Interviewer: The target is a winged helix DNA-binding domain-containing protein from Bacillota.

Target sequence: MKGYQIQEAFCSKLRLQIISNLISKKLFFTELKNLTNASDGNLSVQLKKLEGWEYIKSEKKLINGKGVTQYQITETGIKQFEEYVVFLESVIADKDNDIQ

Starting minibinder: SYMSDAEIRRTVRRLRTLLRRSRKLPWPKDSKLARQIRRNFRIIIKTLRRLVGLAGEEEEEEEEEEEEEEEDDDDDDDDQ

Computed backbone of the complex, before any changes:
Amino acid sequence: MKGYQIQEAFCSKLRLQIISNLISKKLFFTELKNLTNASDGNLSVQLKKLEGWEYIKSEKKLINGKGVTQYQITETGIKQFEEYVVFLESVIADKDNDIQ
Amino acid sequence: SYMSDAEIRRTVRRLRTLLRRSRKLPWPKDSKLARQIRRNFRIIIKTLRRLVGLAGEEEEEEEEEEEEEEEDDDDDDDDQ
């Protein structure tokens, strides 16, 4: 439906890192920050974009009396990630055929 | 709702093979597409290997100590 937004999700280094880290398990905001080395502000902005596209969802939890946010990839997010891998394969295959 | 360990391992192998092939292709000089593809491959491969605990199967030979800084831009797309 929105091909531009799908490509946009994977054009950002930070969004690619977020999606890839979430592909197999839930992660807290602080875990994502450590894994990506992003600033709090930039990470928050990109997570909100991904959530608005419904590639991820969030849940607030209370741990040791502190509110923390945990993120989880959605079924849509996994499908789009897999399609992106297929896209990368097709780009390489097309370039390889140009040589032959 | 998640990729299995087996699917992740297969994806890592597929992408590593593609990354090696991509390095042998005659991209135009200073191809921005080639750089973006290599960057994206490396990000995905590194992340997925960590998720499944692939230690010792194949170590990254090159230690690409973040050549990027906090700028995270494309300043080198025309510099070559």
């Amino acid at each position: 439906m929105k091909g531009y937004q799908i490509q946009e999700a994977f054009c950002s280094k930070l969004r690619l890192q977020i999606i890839s880290n979430l592909i197999s398990k839930k992660l807290f905001f602080t875990e994502l920050k450590n894994l990506t080395n992003a600033s709090d502000g930039n990470l928050s902005v990109q997570l909100k974009k991904l959530e608005g596209w419904e590639y991820i969802k969030s849940e607030k939890k209370l741990i040791n009396g502190k509110g923390v946010t945990q993120y989880q990839i959605t079924e849509t997010g996994i499908k789009q990630f897999e399609e992106y891998v297929v896209f990368l394969e097709s780009v390489i295959a097309d370039k390889d055929n140009d040589i032959q | 709702s998640y990729m299995s360990d087996a699917e992740i391992r297969r994806t890592v192998r597929r992408l590593r093979t593609l990354l090696r092939r991509s390095r042998k292709l005659p991209w135009p000089k200073d191809s921005k597409l080639a750089r973006q593809i290599r960057r994206n491959f490396r990000i995905i491969i590194k992340t997925l290997r960590r998720l499944v605990g692939l230690a010792g199967e194949e170590e990254e030979e090159e230690e690409e100590e973040e050549e990027e800084e906090e700028e995270d831009d494309d300043d080198d797309d025309d510099d070559q």

Designer: All structures and effects on binding here are computed predictions, not measurements.

Interviewer: The first design is L25F+R50Q. What do those binder residues touch, and how does it fare?

Designer: L25, in a loop, rests against target I92, K95 and D96, while R50, in helix 2, grazes target N21 and L35. The design is disfavored by the calculation. F25 loses target D96, Q50 has no lasting partner, and binder W27 leaves target K95. The ring may fit the loop poorly, though either mutation could be responsible.

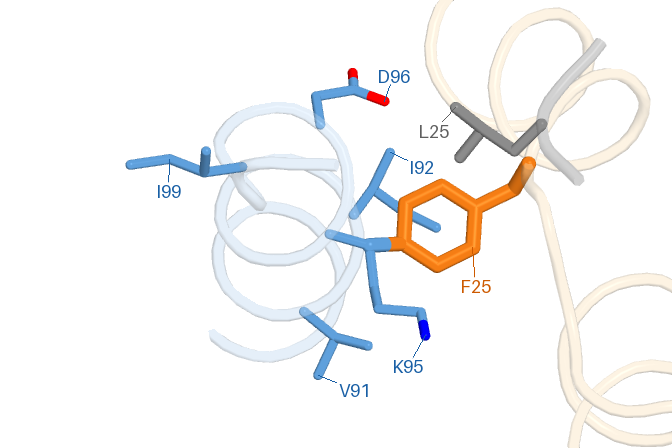
L25F near target V91, I92, K95, D96 and I99, with the old side chain gray, the new one orange and target residues blue. Here and below, any dashes link polar atoms that lie close in one sampled model; the text follows the consensus of the predictions, so the two can differ.

Interviewer: What about L25Y+L48N?

Designer: This replaces the same loop leucine along with L48, in helix 2, which brushes target S20, I23 and F81. The pair is predicted to diminish binding. Y25 trades the leucine's partners for target I99, and N48 no longer reaches F81. Binder Y2, R21 and R39 also lose contacts. Both rings at position 25 accompany a setback, suggesting that leucine fits better, but neither is tested alone.

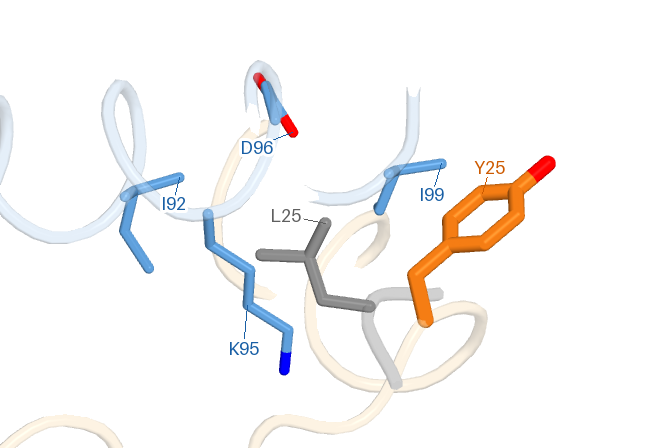
L25Y with target I92, K95, D96 and I99.

Interviewer: How does W27Y+L33F do?

Designer: Loop residue W27 lies against target K95, and L33, in helix 2, skims target V91. The calculation disfavors this design, so the starting binder remains the parent sequence. Y27 stays against K95 and adds a hydrogen bond to it, but F33 finds no stable contact and binder L25 loses target D96. The new bond apparently cannot offset the other changes.

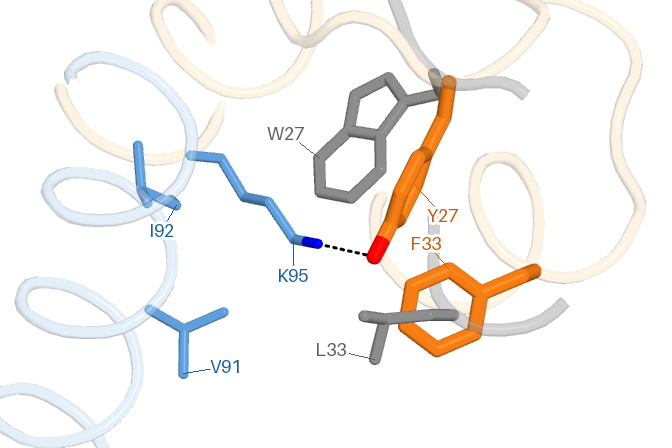
W27Y+L33F with target V91, I92 and K95.

Interviewer: What happens with S22M?

Designer: S22, in helix 1, only just reaches target I92. The mutation is predicted to boost binding and enters the parent sequence. M22 settles against I92, probably because a longer, nonpolar side chain covers an isoleucine better than serine can. The backbone of binder P26 also gains a hydrogen bond to target K95, although binder L25 gives up I92 and binder L51 loosens from target N21.

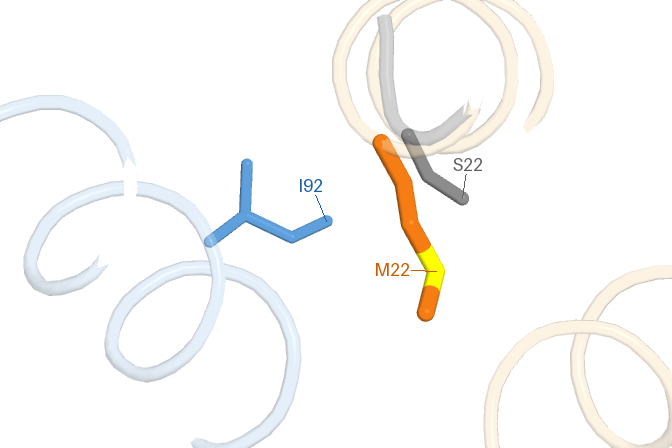
S22M beside target I92.

Interviewer: And I8T+I37K?

Designer: I8, in helix 1, contacts target I23, and I37, in helix 2, contacts target L88 and V91. The design is strongly disfavored by the calculation and is dropped. No reliable bound arrangement emerges, so there are no new contacts to describe. Both mutations put polar groups against hydrophobic partners, and burying lysine's charge could be especially costly, but their effects cannot be separated.

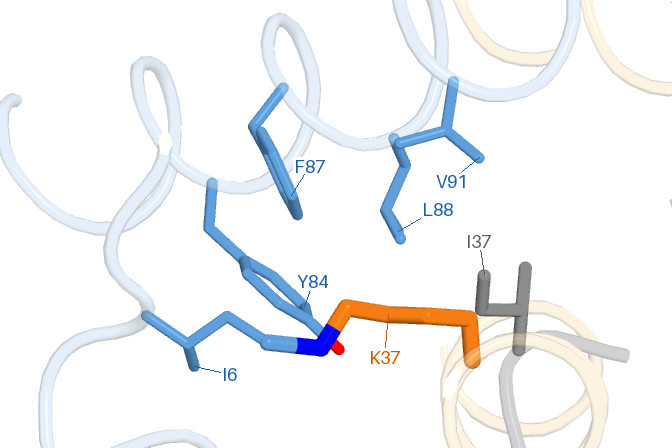
I37K among target I6, Y84, F87, L88 and V91.

Interviewer: What does I43E+E71Q do?

Designer: I43, in helix 2, sits against target K13, L16 and Q17, while E71, in the acidic tail, has no regular partner. The pair is predicted to diminish binding. That is despite E43 forming a salt bridge with K13 and a hydrogen bond with Q17, and binder D79 pairing with target K49. Perhaps stripping water from a glutamate beside L16 costs more than those interactions return.

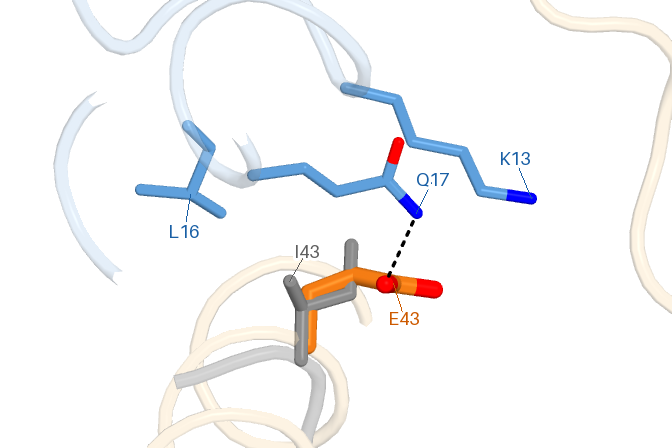
I43E with target K13, L16 and Q17.

Interviewer: How about R50E?

Designer: R50 has only its glancing contact with target N21 and L35. Predicted binding is essentially unchanged, and the parent sequence stays. E50 makes no persistent contact, while binder W27 picks up target V91. Tolerance of a charge reversal suggests that this position matters little, which points toward L25F as the earlier problem in L25F+R50Q.

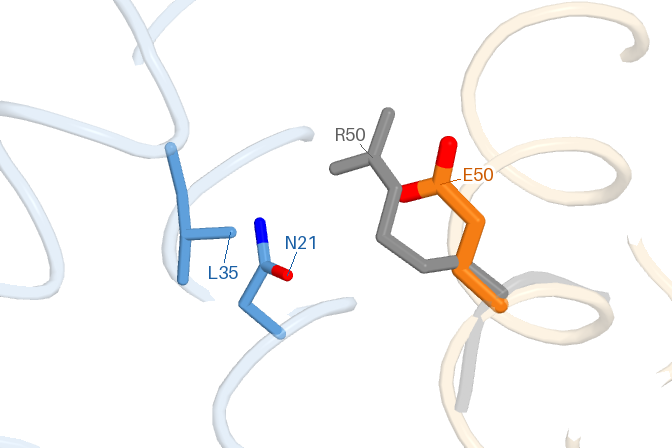
R50E with target N21 and L35.

Interviewer: What comes of Y2Q+I8Q?

Designer: Y2, in the N-terminal loop, lies against target S24, K25, Q72 and I73 and hydrogen-bonds to Q72. I8 covers target I23. The design is predicted to diminish binding sharply. The binder shifts, leaving Q2 faintly touching target K57 and Q8 hydrogen-bonded to the I23 backbone. Binder M3 loses its backbone bond to I23 and its contacts with target I23 and F81. New contacts with target I78 and E82 apparently cannot replace this anchor.

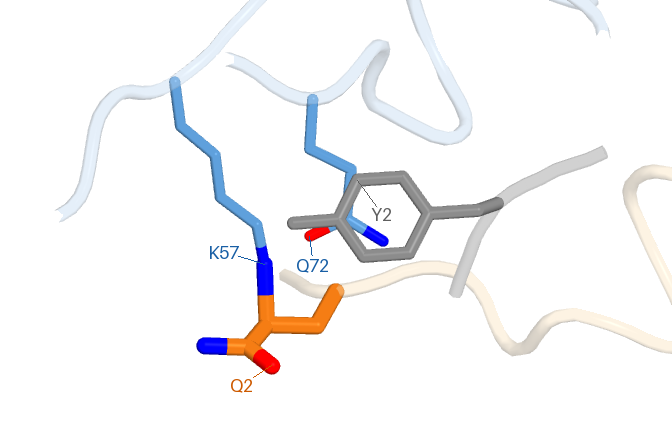
Y2Q with target K57 and Q72, the old binder superimposed on the new pose.

Interviewer: And I8V alone?

Designer: This shortens the side chain facing target I23. The calculation finds little difference, so I8 stays. V8 merely brushes target I23 and S24. A smaller hydrophobic residue seems acceptable, although that does not tell us whether threonine or glutamine alone would be.

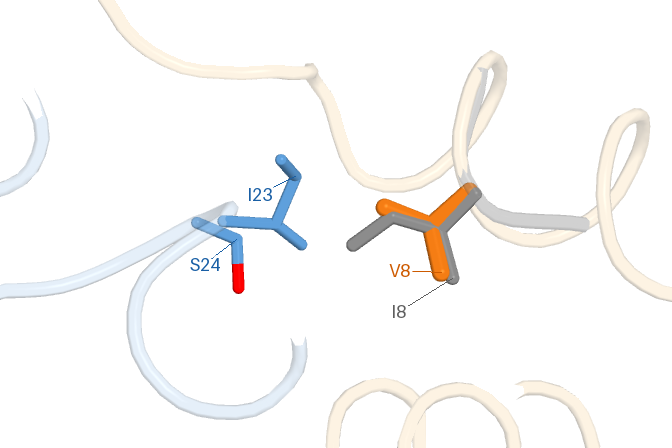
I8V beside target I23 and S24.

Interviewer: How does N40A+T47I fare?

Designer: Both are in helix 2. N40 touches target L16 and hydrogen-bonds to target Y84 and the F10 backbone, while T47 meets target S20 and N21. The design is favored by the calculation, and both mutations join the parent sequence. A40 gives up the hydrogen bonds and rests on Y84. I47 keeps the threonine's partners and adds target Q17. Better nonpolar fit may outweigh the lost bonds, but neither mutation can take sole credit.

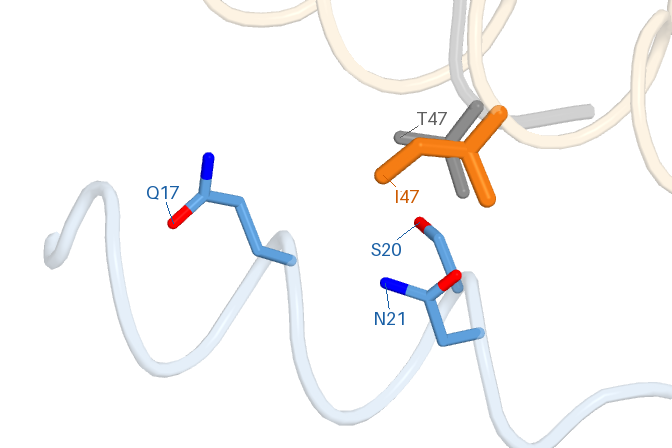
T47I with target Q17, S20 and N21.

Interviewer: What about A34G?

Designer: A34 is in helix 2 and has no sustained contact with the target. The mutation is predicted to diminish binding greatly and is discarded. G34 has no partner either, but binder R14 loses target V85, and the backbone of binder P26 loses its bond to target K95. Glycine favors helices much less than alanine does, so it may unsettle the fold that positions the contacting residues.

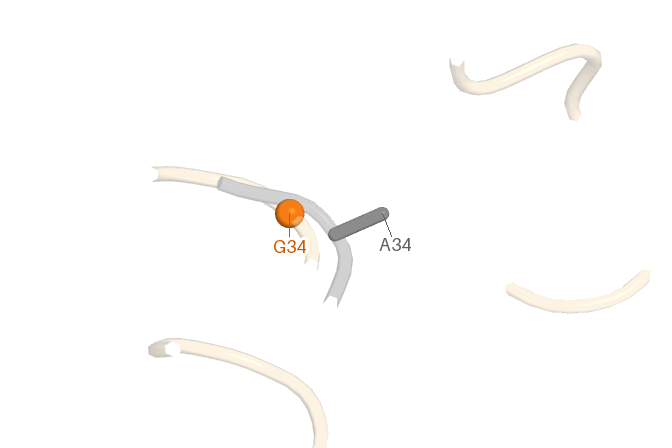
A34G, with no target residue near enough to show.

Interviewer: What is the result for I44Q+D74E?

Designer: I44, in helix 2, nestles among target L16, F81 and Y84, while tail residue D74 has no fixed partner. The calculation strongly disfavors the pair. Q44 loses F81, and E74 remains unengaged. Binder A40 and I43 lose target Y84 and Q17, respectively, though contacts appear with target I6 and I99. The likeliest cause is a polar amide placed in a hydrophobic patch.

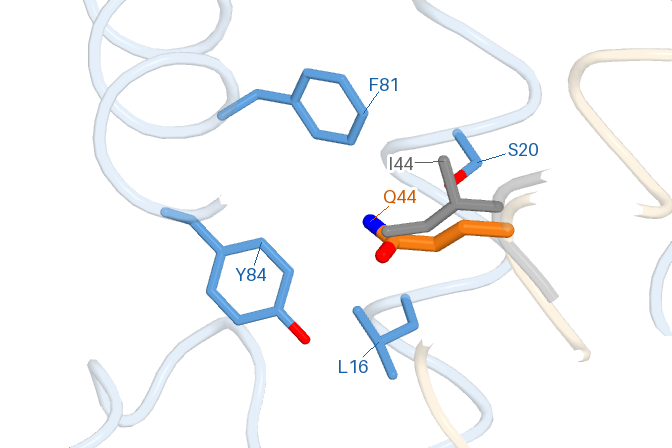
I44Q among target L16, S20, F81 and Y84.

Interviewer: And E68A+D73E?

Designer: Both lie in the tail, where E68 has no consistent contact and D73 grazes target K13. The design is neutral in the calculation and is not kept. Neither new residue holds on to the target. Among the changes elsewhere, binder D77 gains a salt bridge with target R15, without evident net benefit.

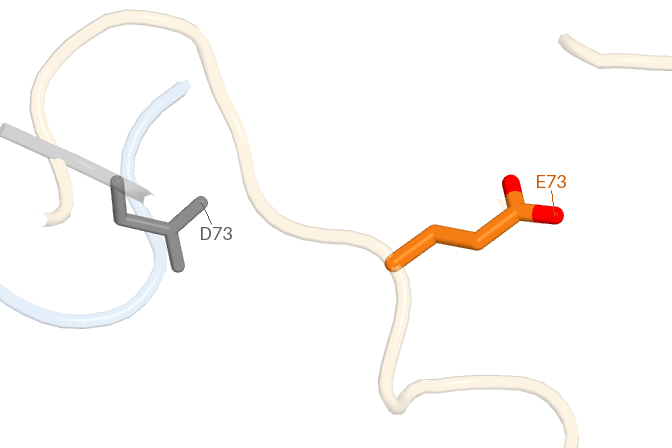
D73E, with the old binder superimposed on the new pose and no target residue near enough to show.

Interviewer: How does R14K+L51F compare?

Designer: R14, in helix 1, touches target V85 and forms a salt bridge with target E89. L51, in helix 2, loosely meets target S20, N21, I23 and S24. Predicted binding stays about level, so the parent sequence stands. K14 keeps the salt bridge but loses V85, F51 lies against N21 and S24, and binder L48 closes on target I23 and F81. Binder E7, however, approaches the like-charged target E82. The gains and losses may cancel.

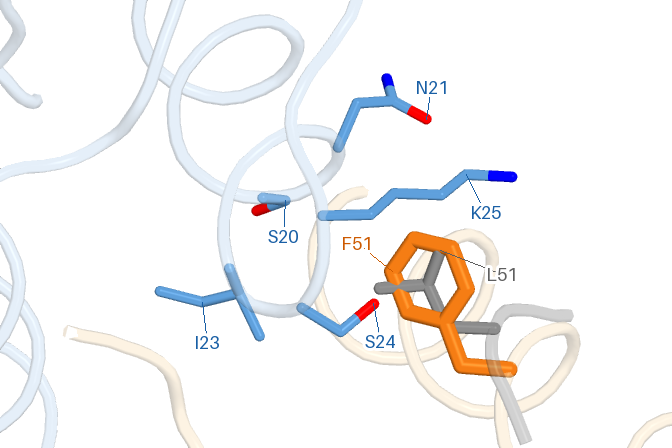
L51F with target S20, N21, I23, S24 and K25.

Interviewer: What happens with I44M+L51K?

Designer: I44 occupies the patch of target L16, F81 and Y84, and L51 has those same loose contacts. The design is predicted to boost binding and becomes the parent sequence. M44 retains the isoleucine's partners. K51 lies along target N21, I23 and S24, hydrogen-bonding to S24 and the N21 backbone, and binder L48 settles on F81. Methionine preserves the hydrophobic character that glutamine lacks, and lysine's long stem and charged tip plausibly suit this partly polar surface. Either mutation, or both, could supply the gain.

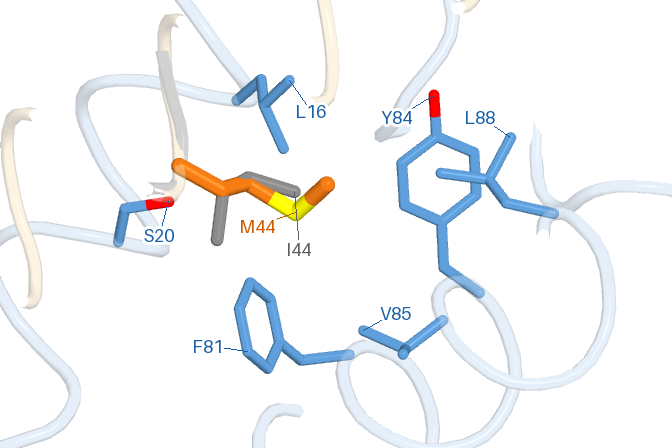
I44M among target L16, S20, F81, Y84, V85 and L88.

Interviewer: What does E7R do?

Designer: E7, in helix 1, sits near target E82, which is also negative. The calculation shows no clear preference, and E7 stays. R7 forms a salt bridge with E82, but binder R21 loses its bridge to target D96, and binder K51 loses target I23 and its hydrogen bond to target S24. Those losses may offset the better charge pairing.

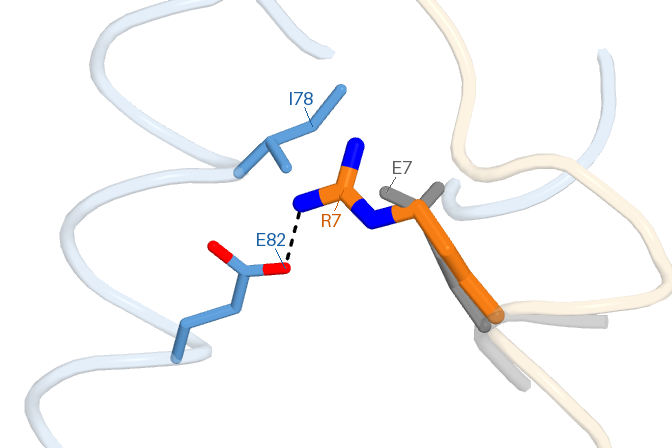
E7R with target I78 and E82.

Interviewer: How about Q36M?

Designer: Q36, in helix 2, has no stable partner on the target. The mutation leaves predicted binding much the same and is not adopted. M36 only skims target C11, probably burying too little surface to matter.

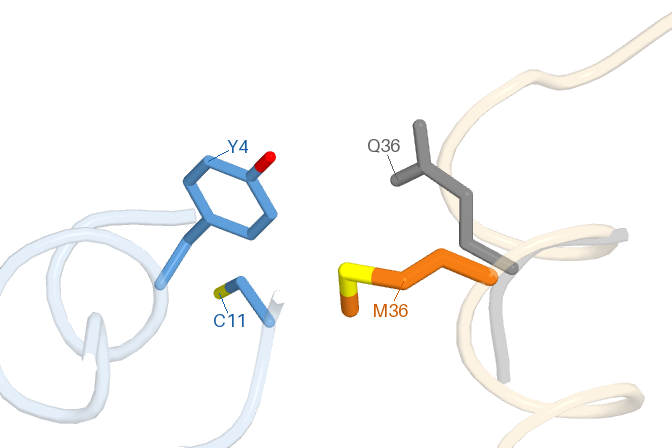
Q36M with target Y4 and C11.

Interviewer: And D30G+Q36M?

Designer: D30, in the loop between the helices, is as unengaged as Q36. The design is neither favored nor disfavored by the calculation, and the parent sequence stays. Neither new residue makes a lasting contact. The contrast with A34G suggests that this loop accommodates glycine more easily than the helix does.

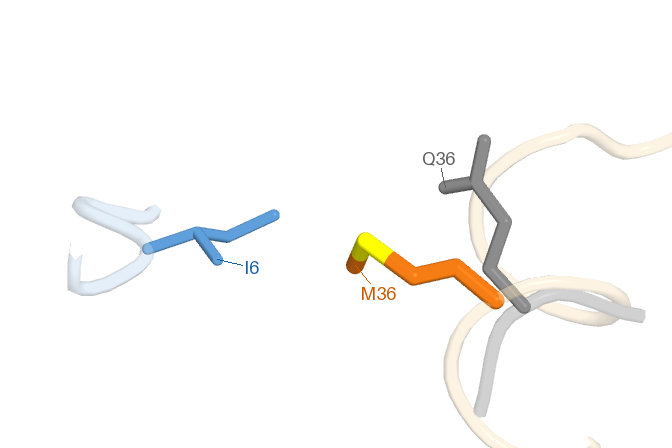
Q36M with target I6.

Interviewer: Which design is best overall?

Designer: The one carrying S22M+N40A+I44M+T47I+L51K. It is predicted to bind far better than the starting design, and its interface is modelled with confidence.

Final sequence: SYMSDAEIRRTVRRLRTLLRRMRKLPWPKDSKLARQIRRAFRIMIKILRRKVGLAGEEEEEEEEEEEEEEEDDDDDDDDQ

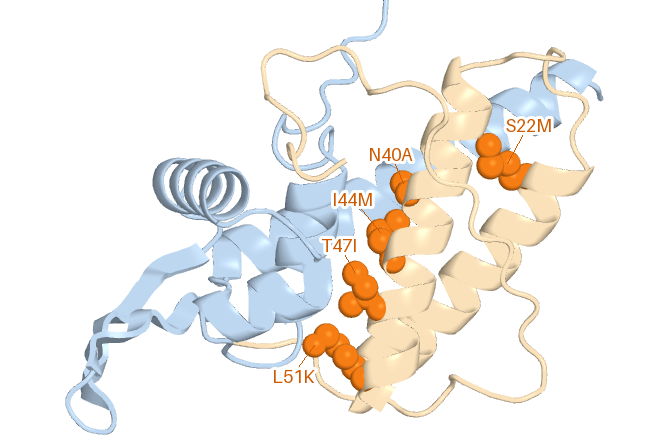
The whole final complex, with the target pale blue, the binder pale orange and side chains that differ from the start as orange spheres.

Interviewer: So what does this target want from a binder?

Designer: The predictions favor hydrophobic side chains along its helices. Binder M44 and L48 cover target F81, with M44 also reaching target L16 and Y84. Binder I37 and F41 meet target L88, and binder L18 and M22 meet target I92, with S22M the only gain traced to a single mutation. The favored combination also has a small residue at binder position 40 and isoleucines at 43 and 47.

Around that core, the predictions favor keeping binder Y2, M3 and a nonpolar residue at 8 near target I23 and S24, and binder L25 and W27 by target K95. Positive side chains fit at binder 14 and 21, opposite target E89 and D96, and lysine at 51 offers both contact and hydrogen bonds.

They argue against glycine at binder position 34. On the less certain evidence of paired mutations, they also discourage polar replacements at 2, 8, 37, 43 and 44, and aromatic rings at 25. An added salt bridge is no guarantee of a predicted gain, so the designs to favor preserve the helices and the hydrophobic core, with polar contacts around its edges.